The target is the protein component of bacterial ribonuclease P, the enzyme that trims the 5′ ends of precursor tRNAs. The site spans strands, neighbouring loops and one face of a helix, and mixes positively charged side chains with exposed aromatic ones.

Target sequence: MSTDRNKTFGKKEHLCKLTLIEQLFGGGAKAMTAWPMRMVFLLVDKKDEQAPSVQVLISVSKRYFKHAVKRNRVKRQIREAFRHQKQELETCMQNYVGKQLLVAFVWQTEQLQPSKLVSTKMTKLLDRLVDNIKEMQSETVMKESSL

Starting minibinder, 74 residues: SPSRLVRRLLRILDRIQKRFHKAVDRIGGGFEELLDEYGDGNKEIQAEQEKFVDAMERVLLVIDAIEEWLEAQL

Here is the predicted structure of the unmutated complex.
Amino acid sequence: MSTDRNKTFGKKEHLCKLTLIEQLFGGGAKAMTAWPMRMVFLLVDKKDEQAPSVQVLISVSKRYFKHAVKRNRVKRQIREAFRHQKQELETCMQNYVGKQLLVAFVWQTEQLQPSKLVSTKMTKLLDRLVDNIKEMQSETVMKESSL
Amino acid sequence: SPSRLVRRLLRILDRIQKRFHKAVDRIGGGFEELLDEYGDGNKEIQAEQEKFVDAMERVLLVIDAIEEWLEAQL
């Protein structure tokens, strides 16, 4: 009865993250690169109307930076770039009823980069992502009409 | 001694990996220059870039596996 509630909540969050990782990297996902950042994404059915339209994972491997301070600095740069630029993607996904987008941003270099470079590459990736989602949505509507 | 040999092999792998990352950064930058020249929406260049990134990741996985096995011998 006096068991720490933090352990219970941590277990649920861990399972959600593991499920996301398994879905995104288990096959079927698409990848696009704006070097030195790779974006991997997958469109899945929403399990719950309350689920977020877009879930994001940011990966900076220990192979690129052995010190966590540098990894966290890069993660923060990517997170801030996404936060400032995500609006069109979220609007697009809100209009794509019943679907959820899983996205991972994966860092690919041992070099730290200026925040301006990270922001520029994020713009390229998100523009391509929105175009791809709109194309996928158009294809689904055409297939359903053809039945 | 076996430990000295293993540590020597680990140092060689570290040097190879550092040179590999430098080359990969140059090639990755080259693909970005091609996209700037021919247009960011050029799907043929994007597809070749993704093949390159996939190949790079496979090489890194092999290096990681060798490094892990060598470290286990210490």

On the target, the strands contribute Ala31 to Ala34 and Arg38, the loops Trp35, Arg63, Tyr64 and Gln108 to Gln111, and the helix Lys121, Lys124 and Arg128. The binder meets them with two helices and a connecting loop. All structures and binding changes here are computed, and none has been checked by experiment. Mutations are always in the binder, and each step is built on and compared with the incumbent, the best design so far.

Problem 1. What happens when Glu32Phe, Glu50Asp and Phe52Trp are made together?

Solution. The combination is predicted to be harmful. Binder Glu32, in the first helix, forms salt bridges with target Lys121 and Lys124, which phenylalanine cannot do. In the second helix, aspartate shortens Glu50's reach toward target Thr33 and Arg38, while Phe52 only grazes target Trp35. The variant cannot be placed reliably, and no single mutation can be blamed.

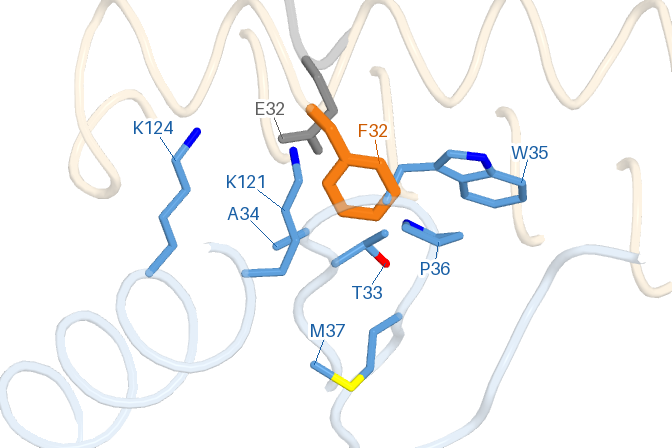
Glu32Phe overlaid on the incumbent's pose, with the old side chain gray, the new one orange, and target residues including Trp35, Lys121 and Lys124 blue. Dashes in these pictures mark polar contacts in a single prediction; some don't hold up in repeat predictions, and the text doesn't count them.

Problem 2. How does Glu50Gln fare alone?

Solution. It is predicted to be harmful. Binder Glu50 rests against target Ala31 and Met32, hydrogen-bonds to Thr33's side chain and backbone, and pairs with Arg38. The new contacts are uncertain, but glutamine is nearly the same size, which suggests that the charge matters.

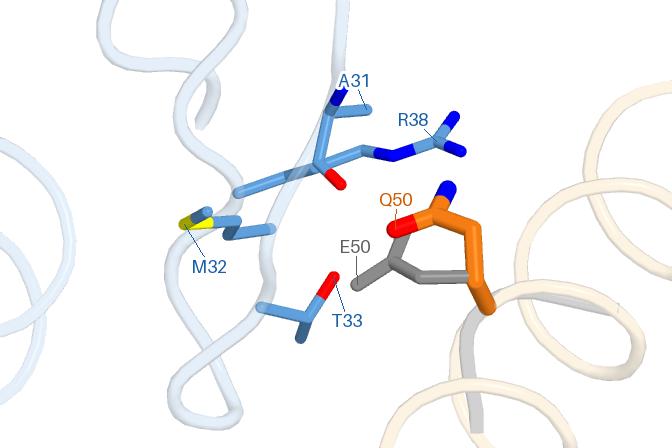
Glu50Gln on the incumbent's pose, beside target Ala31, Met32, Thr33 and Arg38.

Problem 3. What follows from Asp25Tyr, Val53Asp and Leu60Trp?

Solution. This step is predicted to be harmful. In the incumbent, Asp25 hydrogen-bonds to target Thr109, Val53 nestles against target Thr33, Trp35 and Arg38, and Leu60 lies on target Arg63. No dependable complex emerges. Burying a charge at 53 could be costly, as could crowding by either new ring.

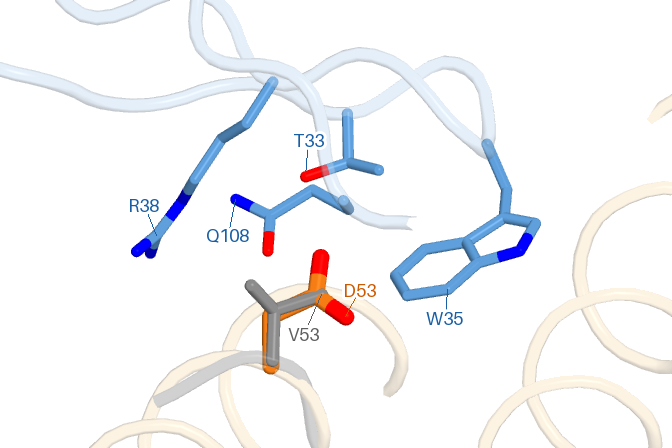
Val53Asp on the incumbent's pose, among target Thr33, Trp35, Arg38 and Gln108.

Problem 4. What does Asp25Asn do in the first helix?

Solution. The mutation is predicted to be harmful. Asparagine could in principle keep the hydrogen bond to target Thr109, but its placement is unresolved. The charged aspartate may simply be the better acceptor.

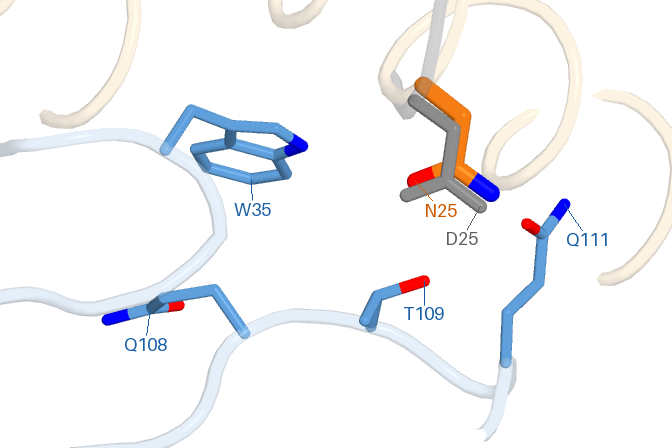
Asp25Asn on the incumbent's pose, near target Trp35, Thr109 and Gln111.

Problem 5. How does Leu60Met, in the second helix, compare?

Solution. Methionine is predicted to be harmful here. The binder's leucine leans on target Arg63, and the replacement's contacts are unclear. A more flexible chain may cost more to hold still while offering no strong polar interaction in return.

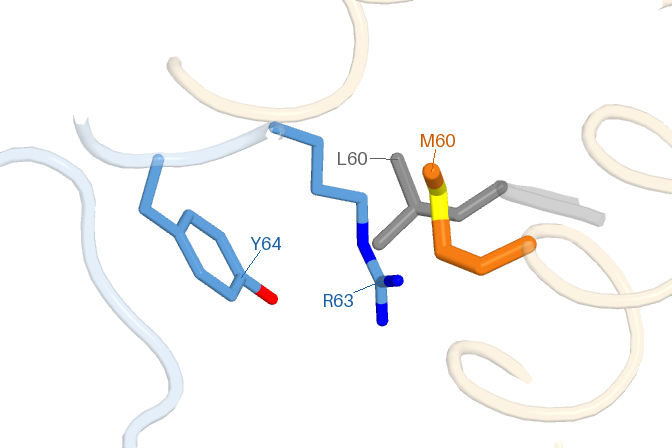
Leu60Met beside target Arg63 and Tyr64.

Problem 6. What is the effect of Glu57Arg in the same helix?

Solution. The charge reversal is predicted to be harmful, so the starting design remains the incumbent. Binder Glu57 makes a salt bridge with target Arg38 and a hydrogen bond to Gln108. Arginine would plausibly be repelled by this basic surface, though there is no trustworthy arrangement to show it.

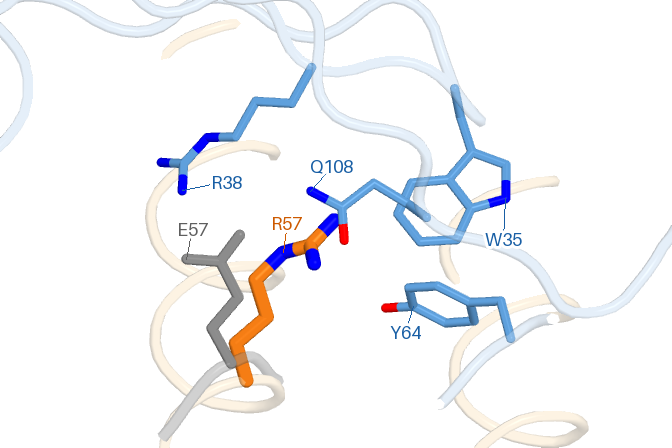
Glu57Arg on the incumbent's pose, with target Trp35, Arg38, Tyr64 and Gln108.

Problem 7. What happens with Leu60Asn?

Solution. It is predicted to be very helpful, and the variant becomes the incumbent. Asparagine keeps leucine's contact with target Arg63 and adds a hydrogen bond to Tyr64. Elsewhere, binder His21 gains a hydrogen bond to target Glu110, while binder Glu57 loses its salt bridge with target Arg38. A short amide seems to suit this polar loop better than leucine or methionine.

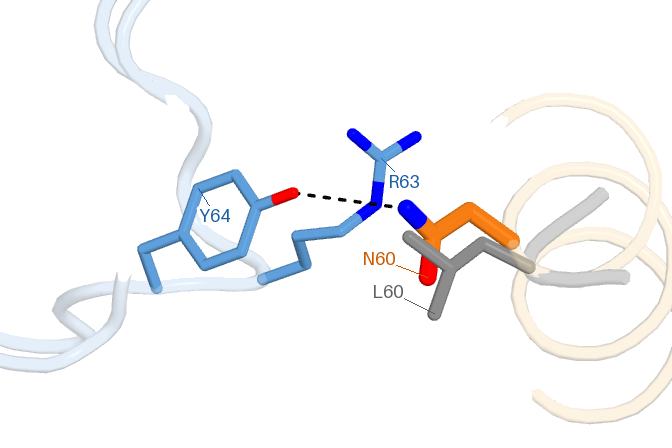
Leu60Asn beside target Arg63 and Tyr64.

Problem 8. With Asn60 in place, how does Glu57Leu fare?

Solution. The mutation is predicted to be very harmful. In this incumbent Glu57 only brushes target Arg38, Arg63 and Gln108, and leucine's position is uncertain, so contacts do not explain the loss. Longer-range attraction to the arginines may matter.

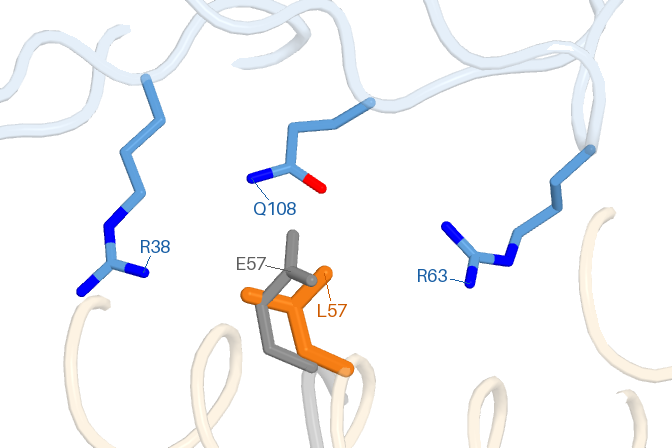
Glu57Leu near target Arg38, Arg63 and Gln108.

Problem 9. What do Lys18Gly, Glu50Leu and Asp64Ser do together?

Solution. They are predicted to be strongly harmful, with no reliable docking. Leucine cannot reproduce binder Glu50's polar bonds to target Thr33 and Arg38, and serine cannot keep binder Asp64's salt bridge with target Arg63. Glycine may also loosen the first helix, where Lys18 skims target Glu110. These effects cannot be separated.

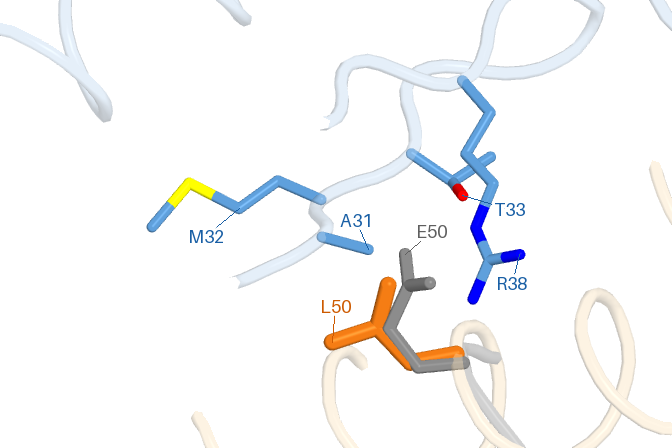
Glu50Leu on the incumbent's pose, against target Ala31, Met32, Thr33 and Arg38.

Problem 10. What is the effect of Asp64Gln, late in the second helix?

Solution. It is predicted to be helpful and is carried forward with Asn60. The salt bridge to target Arg63 becomes a hydrogen bond, and binder Asp25 gains a hydrogen bond to target Trp35. Glutamine's extra length may let it meet the arginine more comfortably, offsetting the lost charge.

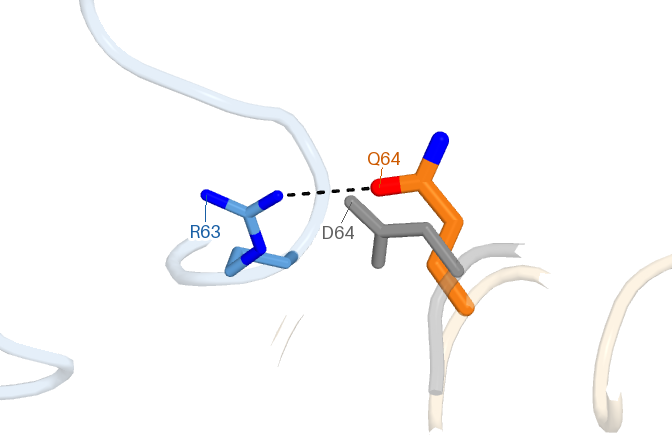
Asp64Gln next to target Arg63.

Problem 11. How does Lys18Asn fare by itself?

Solution. This step is predicted to be very harmful. Binder Lys18 has only marginal contact with target Glu110, and the variant's placement is doubtful, so the interface offers little explanation. Asparagine, like glycine, favors helices less than lysine does, which may contribute.

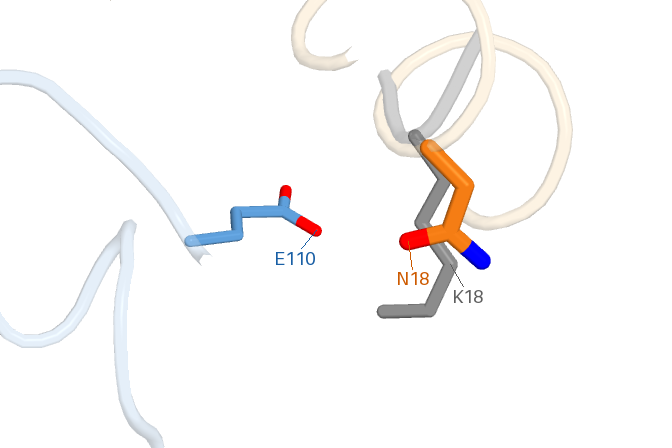
Lys18Asn on the incumbent's pose, near target Glu110.

Problem 12. What about the neighbouring mutation, Gln17Arg?

Solution. It is predicted to be harmless, ranking about level, and is not kept. Binder Gln17 scarcely reaches target Arg63 and Glu110, whereas arginine hydrogen-bonds to the former's backbone and forms a salt bridge with the latter. The cost of ordering and desolvating a long side chain may cancel those gains.

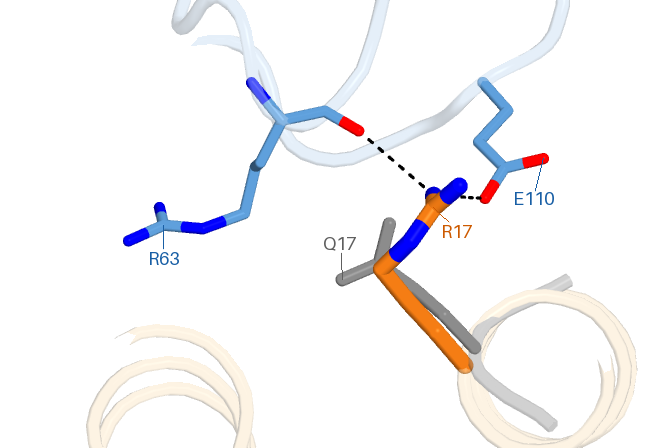
Gln17Arg with target Arg63 and Glu110.

Problem 13. What follows from Asp40Gln, Glu50Trp and Asn60Gln?

Solution. The set is predicted to be severely harmful. Asp40, in the binder's loop, lies against target Lys124 and pairs with Arg128. The step removes that charge, puts a bulky ring in place of Glu50's carboxylate, and lengthens the amide that bonds to target Tyr64. Without a credible complex, any of these could be responsible.

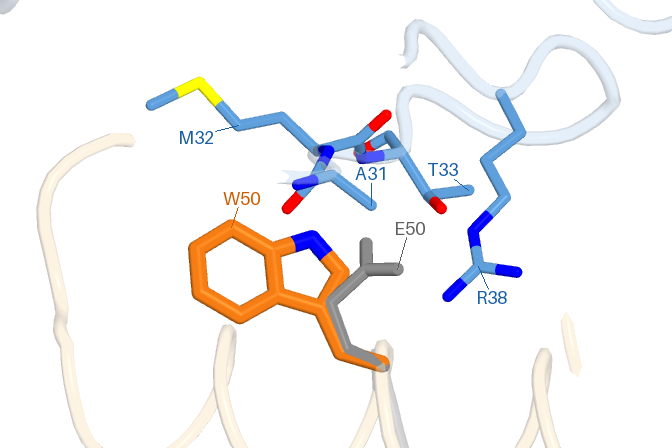
Glu50Trp on the incumbent's pose, beside target Ala31, Met32, Thr33 and Arg38.

Problem 14. What does Phe52Pro do?

Solution. Proline is predicted to be very harmful. Binder Phe52 hardly meets target Trp35, so little direct contact is at stake, and the variant's binding mode is undetermined. Proline lacks a backbone NH and probably disrupts the helix that presents Glu50 and Val53.

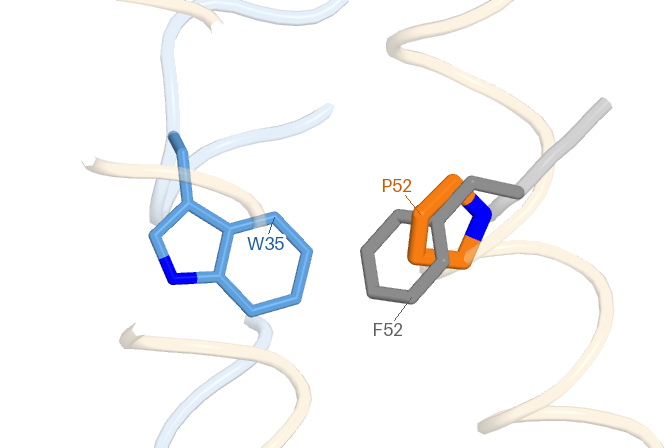
Phe52Pro on the incumbent's pose, near target Trp35.

Problem 15. How do Leu35Lys, Glu50Lys and Met56Ile fare together?

Solution. They are predicted to be strongly harmful. Before, binder Leu35 grazes target Arg128, Glu50 pairs with target Arg38, and Met56 rests on target Trp35. Afterward the binder sits differently, and none of the new residues holds a lasting contact. Repulsion between the lysines and the basic site is plausible, though isoleucine may share the blame.

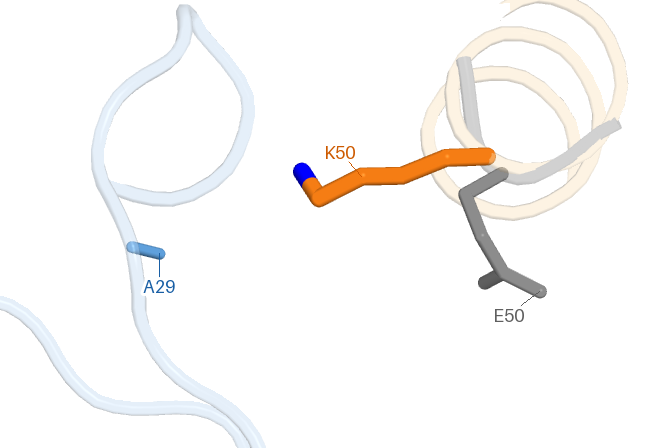
Glu50Lys near target Ala29, with the old binder overlaid on the new pose.

Problem 16. What results from Glu32Asp, Asp36Ser and Lys43Arg?

Solution. The step is predicted to be very harmful, and its geometry is uncertain. Besides its salt bridges, binder Glu32 lies against target Ala34 and Trp35 and hydrogen-bonds to the Trp35 backbone, all of which a shorter aspartate may struggle to reach. Serine cannot keep binder Asp36's salt bridge with target Lys124, while binder Lys43 only skims target Glu135. No mutation is isolated here.

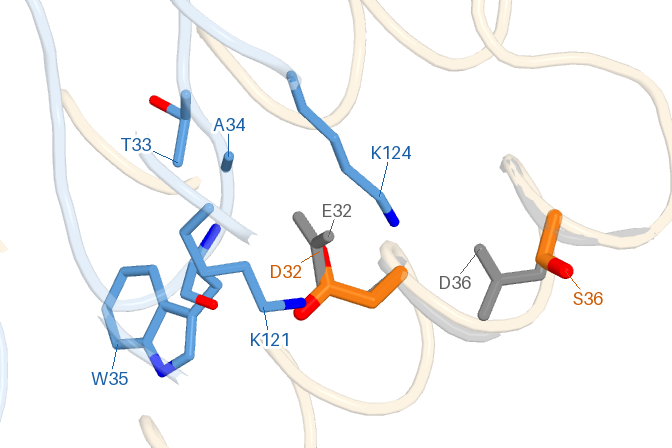
Glu32Asp and Asp36Ser on the incumbent's pose, facing target Ala34, Trp35, Lys121 and Lys124.

Problem 17. What do Gln17Arg, Val24Ser and Val53Met do together?

Solution. The combination is predicted to be helpful and becomes the incumbent. Binder Met53 keeps valine's contacts with target Thr33, Trp35 and Arg38 and extends to Gln108, which binder Met56 now also meets. Binder Ser24 largely gives up valine's packing against target Trp35, and binder Asp25 loses its hydrogen bond to that residue. Arg17 here only brushes target Arg63 and Glu110. Since Gln17Arg alone is neutral, fuller packing at 53 is a reasonable explanation, but it cannot be separated from Val24Ser or a joint effect.

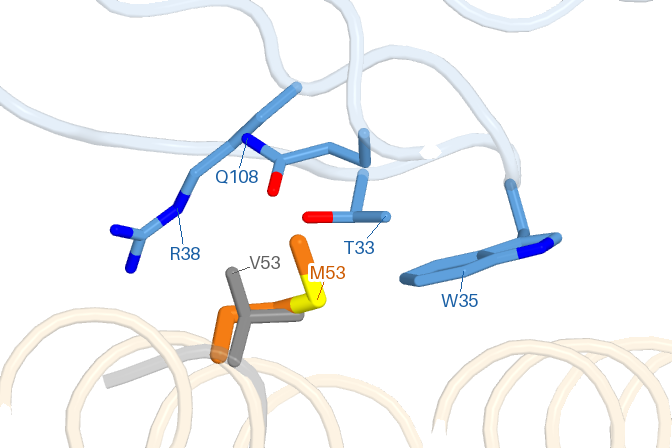
Val53Met among target Thr33, Trp35, Arg38 and Gln108.

The best design overall carries Gln17Arg, Val24Ser, Val53Met, Leu60Asn and Asp64Gln. It is predicted to bind far better than the start, with a confidently modelled interface.

Final sequence: SPSRLVRRLLRILDRIRKRFHKASDRIGGGFEELLDEYGDGNKEIQAEQEKFMDAMERVNLVIQAIEEWLEAQL

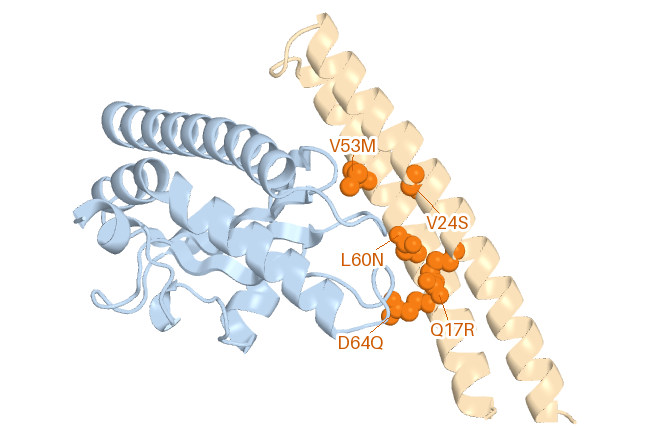
The final complex, with the target pale blue, the binder pale orange, and side chains that differ from the start as orange spheres.

The predictions favor a binder that presents acids to this basic target. Binder Glu50 engages target Thr33 and Arg38, and even glutamine is a poorer substitute. Binder Glu32, Asp36 and Asp40 face the target helix bearing Lys121, Lys124 and Arg128, though they are mutated only in combinations. Binder Asp54, never varied, pairs with target Arg38. Acids are also preferred at binder positions 25 and 57, which end up bonding to target Thr109 and Gln111, and to target Arg63, respectively.

Around target Trp35 and Gln108, the favored design places methionines at 53 and 56. At the target's Arg63 and Tyr64 loop, the predictions prefer neutral amides, binder Asn60 and Gln64, with binder His21 packed alongside and bonded to target Glu110. They argue against replacing interface acids with positive or hydrophobic side chains, and against poor helix formers at binder positions 18 and 52, even though those residues make little contact with the target.